Engineer: The target is a thioesterase from Bacteroidota: MARIKIKVPEDFKFEVSLPVRITDLNYGNHVGNDALIALLHEARVQWLAMGGFSELNVGGPGIIMAAIAVQYKAEIFYGDILKIKIAVGEISNSGFQLYYMVTNKSQQEVAKAISDFGCFDHGQHKIALVPEGFIRFLQE

The starting minibinder is: DEEEEIEWDGNVFPDMLVVQLNAKYAPGWTDEKIRELLDDVDGPVIVQIIDENGKKTYKRIRFKAR

Structure prediction before any mutation:
């Protein structure tokens, strides 16, 4: 009996459609977990770029993904076009959460995800506070 | 809760729940932390742990309903 494992907020900040490529196939012509995470990664980078940010620079520090949980709901095939929507979850002093809703062109839910990020000063090798300008971007 | 180390080919299918943890940046992720992140989890979760050297290991944790 499946329960709701990840409750994705409905206030989406960004969406993009990305194809499942041949390089996303894993053993036995199935899509792998790493491939889905890479598609979510691409979507996140595109969203950050809209605010003038990158994963290396969100107003000084970069970000590092500490964890990601993915609930798979439907099978993913080569040639699928996946729509990925991003929402923002909790924002803390040094980190934030992102949620992902993934649907196919039939509007079927394919996967839901949540990821935790920390802000990181690569020059000093330490956790950093989330910059004020980035907080405003996360909250828009 | 029961856990076991597994061999996993990385393939995903409907109803799977997979958690990737970066041990360097997610210290303290445990069964209880996963329950806090994932609402009312019940059943198997595949956990991929990435150590400080980038080595990946996999385990399955069977959460019991509470």
């Amino acid at each position: 009996m499946a329960r709701i494992k990840i409750k994705v907020p409905e206030d989406f900040k960004f969406e993009v459609s990305l194809p499942v490529r041949i390089t996303d196939l894993n053993y036995g012509n199935h899509v792998g977990n790493d491939a889905l995470i890479a598609l979510l990664h691409e979507a996140r980078v595109q969203w950050l770029a809209m605010g003038g940010f990158s994963e290396l620079n969100v107003g000084g520090p970069g970000i590092i993904m500490a964890a990601i949980a993915v609930q798979y709901k439907a099978e993913i095939f080569y040639g699928d076009i996946l729509k990925i929507k991003i929402a923002v979850g909790e924002i803390s002093n040094s980190g934030f959460q992102l949620y992902y809703m993934v649907t196919n062109k039939s509007q079927q839910e394919v996967a839901k995800a949540i990821s935790d990020f920390g802000c990181f000063d690569h020059g000093q090798h330490k956790i950093a506070l989330v910059p004020e300008g980035f907080i405003r971007f996360l909250q828009e | 809760d029961e856990e076991e180390e597994i061999e996993w080919d990385g393939n995903v299918f409907p109803d799977m729940l997979v958690v990737q943890l970066n041990a360097k940046y997610a210290p303290g992720w445990t069964d209880e932390k996963i329950r806090e992140l994932l609402d009312d989890v019940d059943g198997p979760v595949i956990v991929q742990i990435i150590d400080e050297n980038g080595k990946k290991t996999y385990k399955r944790i069977r959460f019991k309903a509470r």

Analyst: Every structure and outcome here is a model's prediction rather than an experimental result.

Engineer: How should the binder variant Y25F+V41I+I49T rank against the starting design, our first reference?

Analyst: About level in predicted binding, so the reference stays. F25 keeps the tyrosine's packing against target I64 and A66 and adds F120. I41 rests against target I4, where valine only grazed K5, and position 49 has no lasting contact either way. The extra packing brings no net gain.

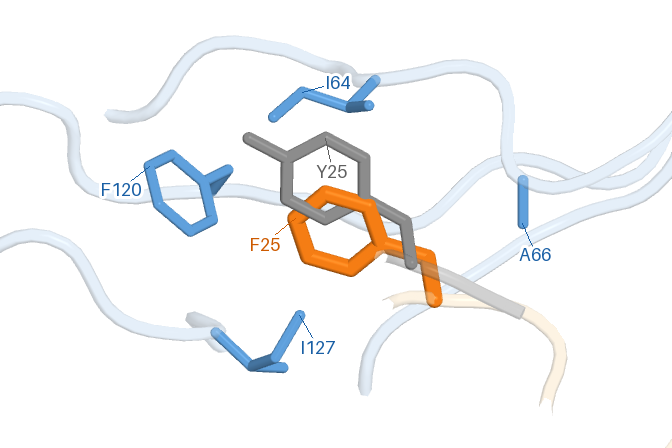
Y25F near target I64, A66, F120 and I127, with the old side chain gray, the new one orange and target residues blue. Only one of the repeated predictions is pictured each time, with dashes for its possible hydrogen bonds; only those that persist from model to model count as bonds in the text.

Engineer: I'm thinking about L37E+L38Y. Is it worth it?

Analyst: Probably not; binding is predicted to fall sharply. L37, in the binder's helix, lies against target I114, and glutamate loses that contact. The adjoining loop residue 38 trades target I6 for A69. A charge plausibly suits this nonpolar patch poorly, though the tyrosine may share the blame.

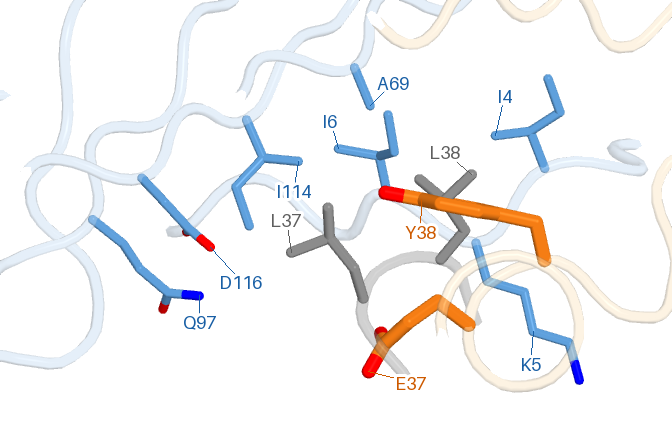
L37E and L38Y, with target residues including I6, A69 and I114.

Engineer: Consider D15M+M16W+V41W. Does it raise, lower or preserve binding?

Analyst: It lowers predicted binding greatly. Binder strand positions 15 and 16 both lose their backbone hydrogen bonds with target Y72. W16 instead meets target I4 and Q71, and W41 reaches A2. The binder shifts, and its loop at 9 to 11 loses hydrogen bonds to target N26 and N33. The bulky rings may be incompatible with the original strand pairing.

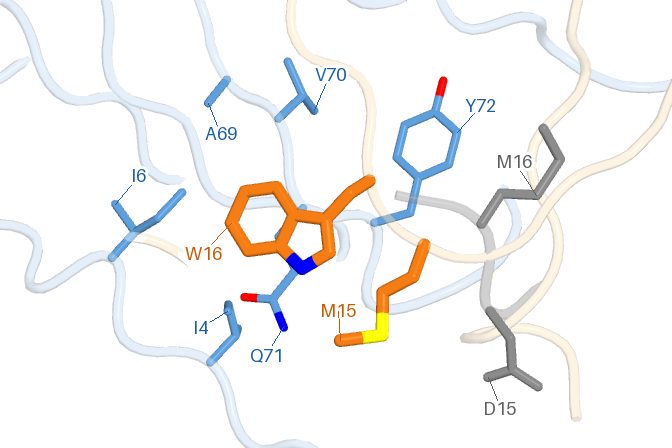
D15M and M16W near target I4, Q71 and Y72, with the old binder laid onto the new pose.

Engineer: How does D9S+V41A+D42S change affinity?

Analyst: The prediction leaves it about unchanged, and the reference stands. Binder residue 9 bonds to target N26 through its backbone, so serine keeps that link, while also touching Y27. A41 only brushes target R3. S42 drops a backbone hydrogen bond to target K5, which seems dispensable in this combination.

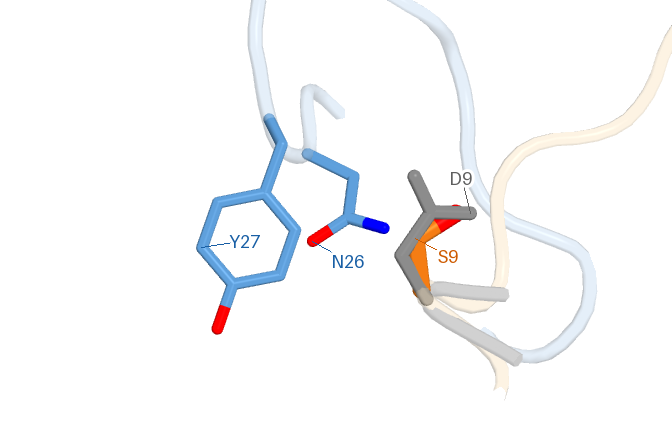
D9S beside target N26 and Y27.

Engineer: Does M16Q+Y25F leave affinity intact?

Analyst: Predicted affinity actually increases, and this becomes the reference. Q16 keeps the backbone pairing with target Y72, F25 adds target F120 to its nonpolar partners, and binder D39 gains a hydrogen bond to the backbone of target K7. The aromatic contact may help, but Y25F was also in the neutral first step, so neither substitution earns the credit alone.

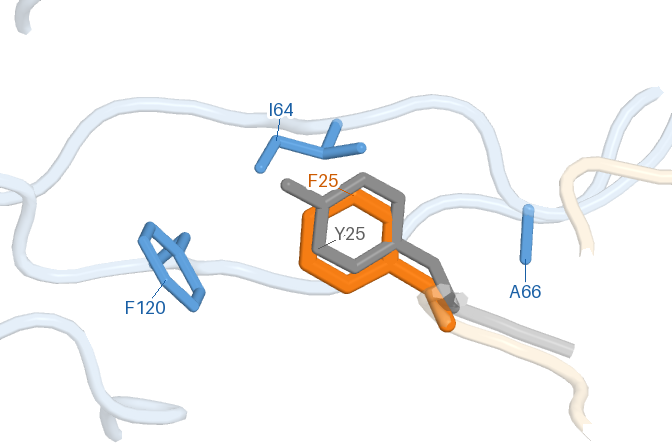
Y25F with target I64, A66 and F120.

Engineer: Weaker or stronger: the binder with G28L+P44D?

Analyst: Weaker, in the prediction. Neither loop position 28 nor strand position 44 holds a contact with the target, before or after. Elsewhere, hydrogen bonds to target V31 and K7 disappear, while binder L37 and L38 reach target A69. Replacing glycine and proline could alter the backbone's shape, but the contacts offer no direct explanation.

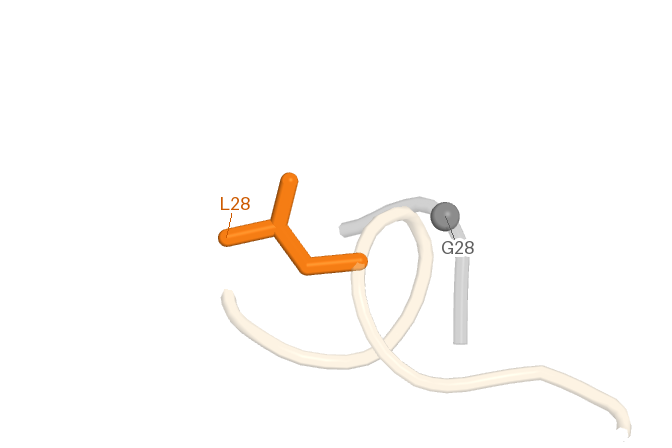
G28L, with no target residue near enough to draw.

Engineer: Where should V12I+Q16G+L38I rank against the reference?

Analyst: Far below it in predicted binding. I12 still sits against target G32, N33 and Y72 but loses its backbone bond with V31, and its loop also loses hydrogen bonds to target N26 and Y27. I38 moves from target I6 to R3 and I4. G16 stays paired with target Y72, although glycine generally destabilizes strands. A disturbed loop and a looser strand could both contribute.

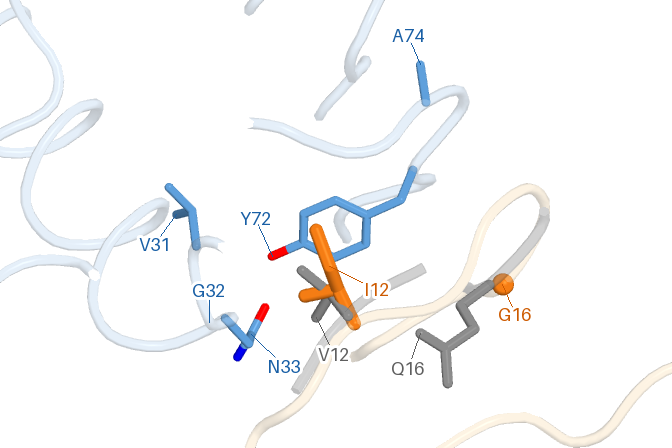
V12I and Q16G with target V31, G32, N33, Y72 and A74.

Engineer: Would L17D+Q20V+D42W be worth making?

Analyst: Probably not; binding is expected to fall. On the binder's pairing strand, D17 exchanges leucine's packing against target K5 and Q71 for I4, while V20 preserves the contacts with target I37 and I68. W42 gives up a salt bridge to target R3 and a hydrogen bond to K5, resting on A2 instead. Binder N11 and V12 lose contacts too, so the cost may be spread out.

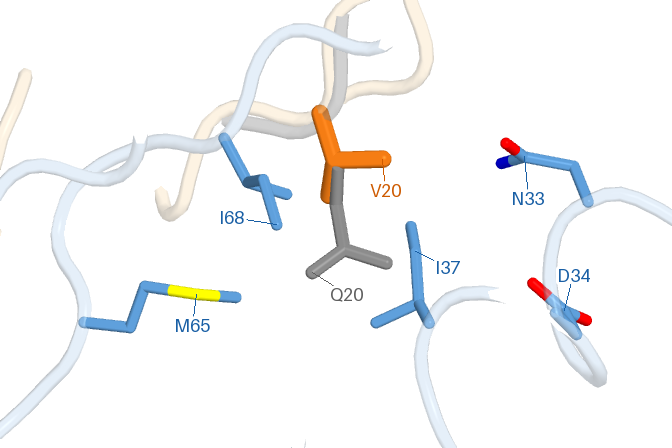
Q20V among target N33, D34, I37, M65 and I68.

Engineer: Take E5P+D31K. Is binding raised, lowered or preserved?

Analyst: Roughly preserved, by the prediction, so the reference is kept. Position 5 in the binder's first strand and position 31 in its helix make no stable target contact, which may be why a proline and a charge reversal are tolerated. Contacts with target F120 and the K7 backbone vanish without evident cost, suggesting neither is essential.

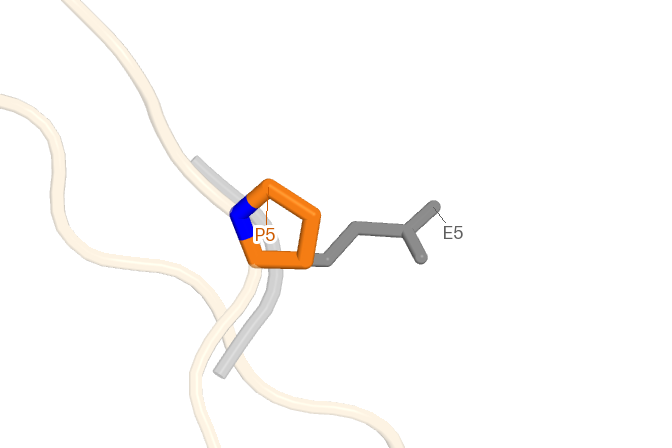
E5P, with no target residue within drawing range.

Engineer: What does V12A+L21A+F25S do to affinity?

Analyst: It is predicted to lower it substantially. A12 retains only target Y72, losing V31, G32 and N33. S25 retains target A66 but loses I64 and F120. Position 21 hardly touches the target in either form. Smaller side chains probably leave both loop sites underfilled, and binder Q20 and N22 lose packing along the strand as well.

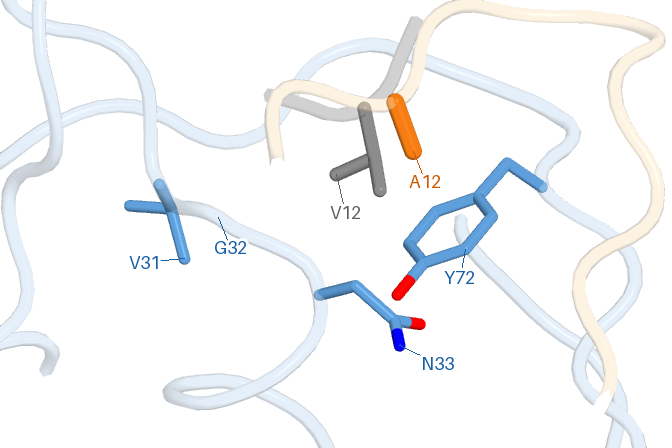
V12A with target V31, G32, N33 and Y72.

Engineer: Is affinity intact after F13M+F25Y+L38V?

Analyst: No, modelled affinity drops. The ring of binder F13 lies against target H30, whereas methionine merely skims Y72. The shorter V38 loses target I6, and backbone bonds to target V31 and K5 go too. Y25 keeps all of phenylalanine's partners, including target F120, so the contacts point more toward positions 13 and 38, without isolating either.

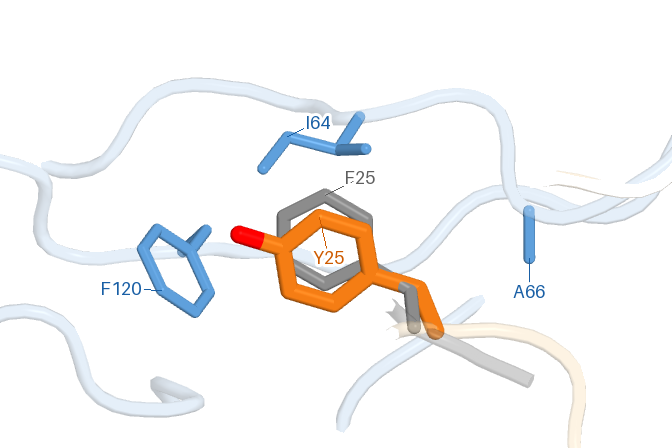
F25Y with target I64, A66 and F120.

Engineer: Is the binder weaker or stronger with F13I+L17M+Q48R?

Analyst: Weaker, as computed. I13 loses the ring's contact with target H30, and nearby binder N11 loses contacts with target N26, Y27 and H30. M17 moves from target K5 and Q71 to I4 and A69. R48 forms a salt bridge with target D34, which apparently cannot compensate. Both replacements of F13 accompany a decline, hinting that an aromatic ring suits this spot.

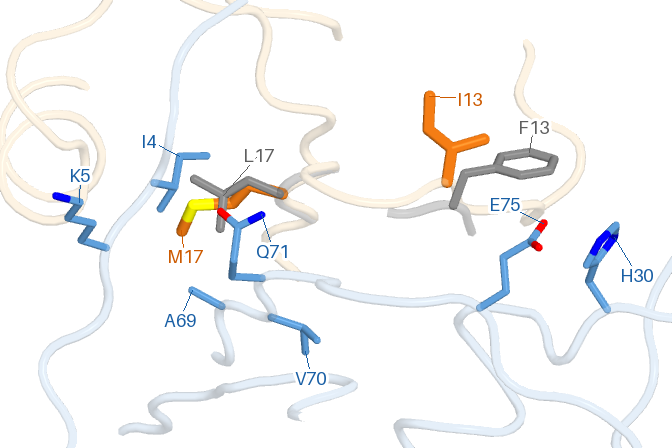
F13I and L17M, with target residues including I4, K5, H30, A69 and Q71.

Engineer: How should G10L+A26P be ranked against the reference?

Analyst: Far below it for predicted binding, and the contacts do little to explain why. L10 keeps the backbone bond with target N33 and adds one to N26, while P26, like alanine, just grazes target A66. Both sit in binder loops, so losing glycine's freedom or imposing proline's rigidity might strain the backbone.

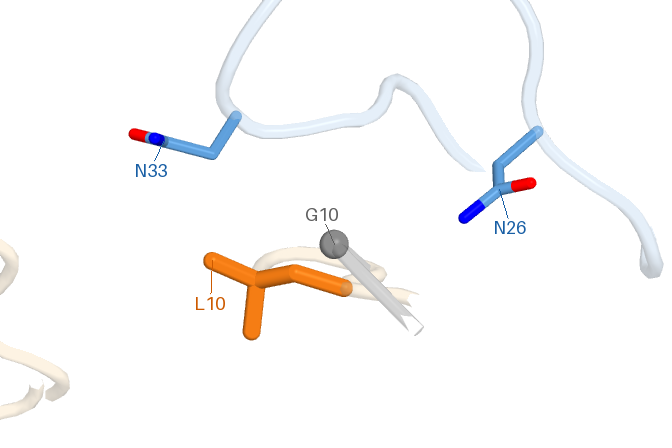
G10L beside target N26 and N33.

Engineer: I'm weighing D31K+V41G+P44D. Worth it?

Analyst: Probably, yes. A gain in binding is predicted, making this the reference. K31 and D44 have no settled target contact, and G41 only brushes target A2 instead of K5, so the effect looks indirect. The target's N-terminal segment now pairs differently, with binder L37, D39 and D42 forming backbone bonds to target K5, R3 and A2, respectively. Binder W29 gains a hydrogen bond to target D116, while the bond to target V31 is lost. Glycine's flexibility might permit the rearrangement, but no step tests it alone.

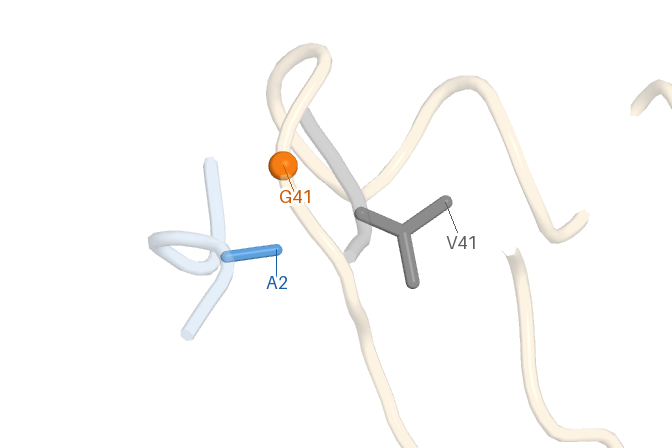
V41G near target A2, with the old binder laid onto the new pose.

Engineer: Consider F25P+L38Y+D39L. Does binding rise, fall or hold?

Analyst: It falls steeply in the prediction. P25 loses target I64 and F120. L39 gives up aspartate's hydrogen bonds to the backbone of target R3, and Y38 leaves target A2 and I4 for I6, A69 and I114. The flanking backbone bonds to target K5 and A2 also break, so both the nonpolar patch and the N-terminal pairing seem to suffer.

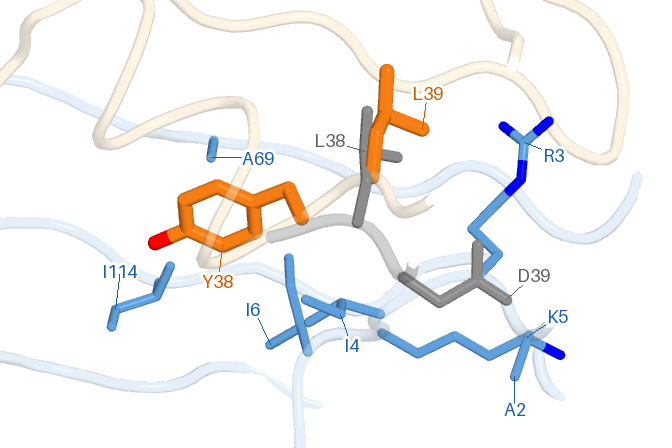
L38Y and D39L with target A2 through I6, A69 and I114.

Engineer: How does D15I+A26V affect affinity?

Analyst: It probably lowers it, going by the prediction. I15 loses the backbone bond with target Y72, as M15 did earlier, so aspartate may help position this end of the strand. V26 loses alanine's contact with target A66, and neighbouring binder F25 parts from target F120. Valine may be too bulky there.

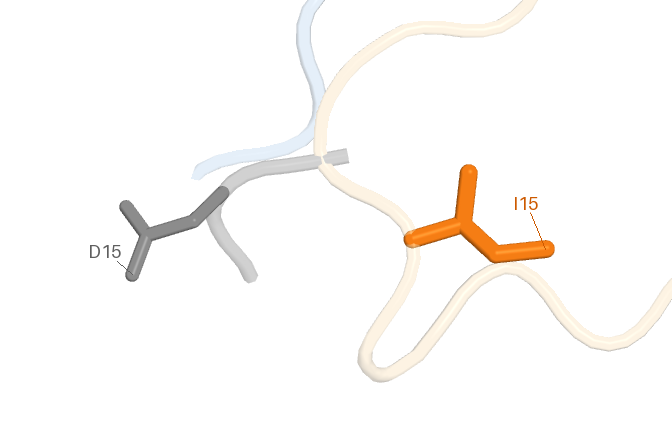
D15I, with the old binder laid onto the new pose and no target residue close enough to draw.

Engineer: Does affinity hold up with L17Q+F25V+W29A?

Analyst: No, predicted affinity drops a long way. A29 loses all of tryptophan's packing against target A67, A69 and D116, along with the hydrogen bond to D116. V25 still meets target I64 and A66 but falls short of F120. Q17 adds contact with target R3 and a hydrogen bond to the I4 backbone, apparently too little to offset losing two aromatic side chains.

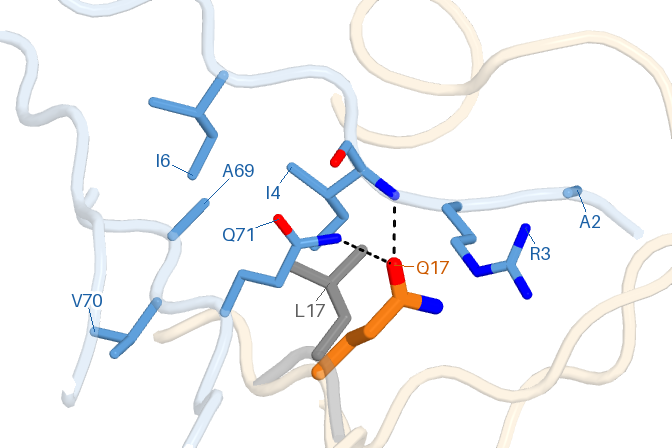
L17Q, with target residues including R3, I4, A69 and Q71.

Engineer: Weaker or stronger with V12I+V18A+F25M?

Analyst: Predicted to be weaker. I12 keeps valine's partners, target N33 and Y72. A18 stays paired with the backbone of target V70 but no longer reaches N33 or Y72, and M25 loses target F120. Some contacts with the target's N-terminus also go. Backbone pairing seems to need side-chain packing alongside it, though the individual costs are unresolved.

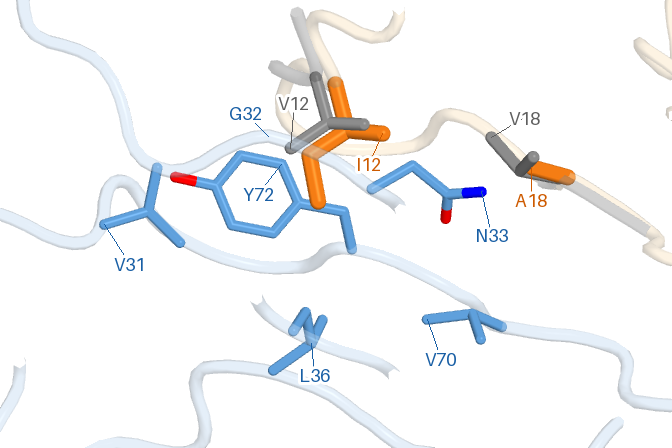
V12I and V18A, with target residues including N33, V70 and Y72.

Engineer: Which design comes out best overall?

Analyst: The one carrying M16Q+Y25F+D31K+V41G+P44D. It is predicted to bind better than the start, and its interface is modelled with confidence. Its sequence is: DEEEEIEWDGNVFPDQLVVQLNAKFAPGWTKEKIRELLDDGDGDVIVQIIDENGKKTYKRIRFKAR

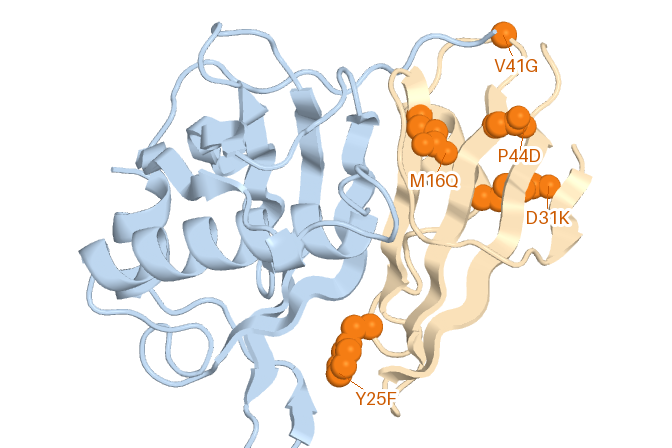
The final complex, with the target pale blue, the binder pale orange and side chains that differ from the start as orange spheres.

Engineer: So what does this target want from a binder?

Analyst: The predictions favor a binder strand, from 15 to 22, whose backbone pairs with target Y72, V70, I68 and A66, with aspartate at 15, glutamine at 16 and valine at 18. In the preceding loop they favor glycine at 10, valine at 12 against target N33 and Y72, and an aromatic ring at 13 against target H30. Beyond the strand, they favor phenylalanine at 25 for target I64, A66 and F120, a small alanine at 26, and tryptophan at 29. That tryptophan's bond to target D116 also appears in several poorer variants, so it is not sufficient alone.

Binder L37, L38 and D39 hold the target's N-terminal segment through packing and hydrogen bonds, perhaps helped by glycine at 41. Positions 5, 9, 31 and 49 look tolerant. The predictions disfavor combinations that shrink 12, 18, 25 or 29, put tryptophan or glycine at 16, enlarge 10 or 26, or place a charge at 37 or tyrosine at 38. Since every step combines substitutions, each single-position preference remains an inference.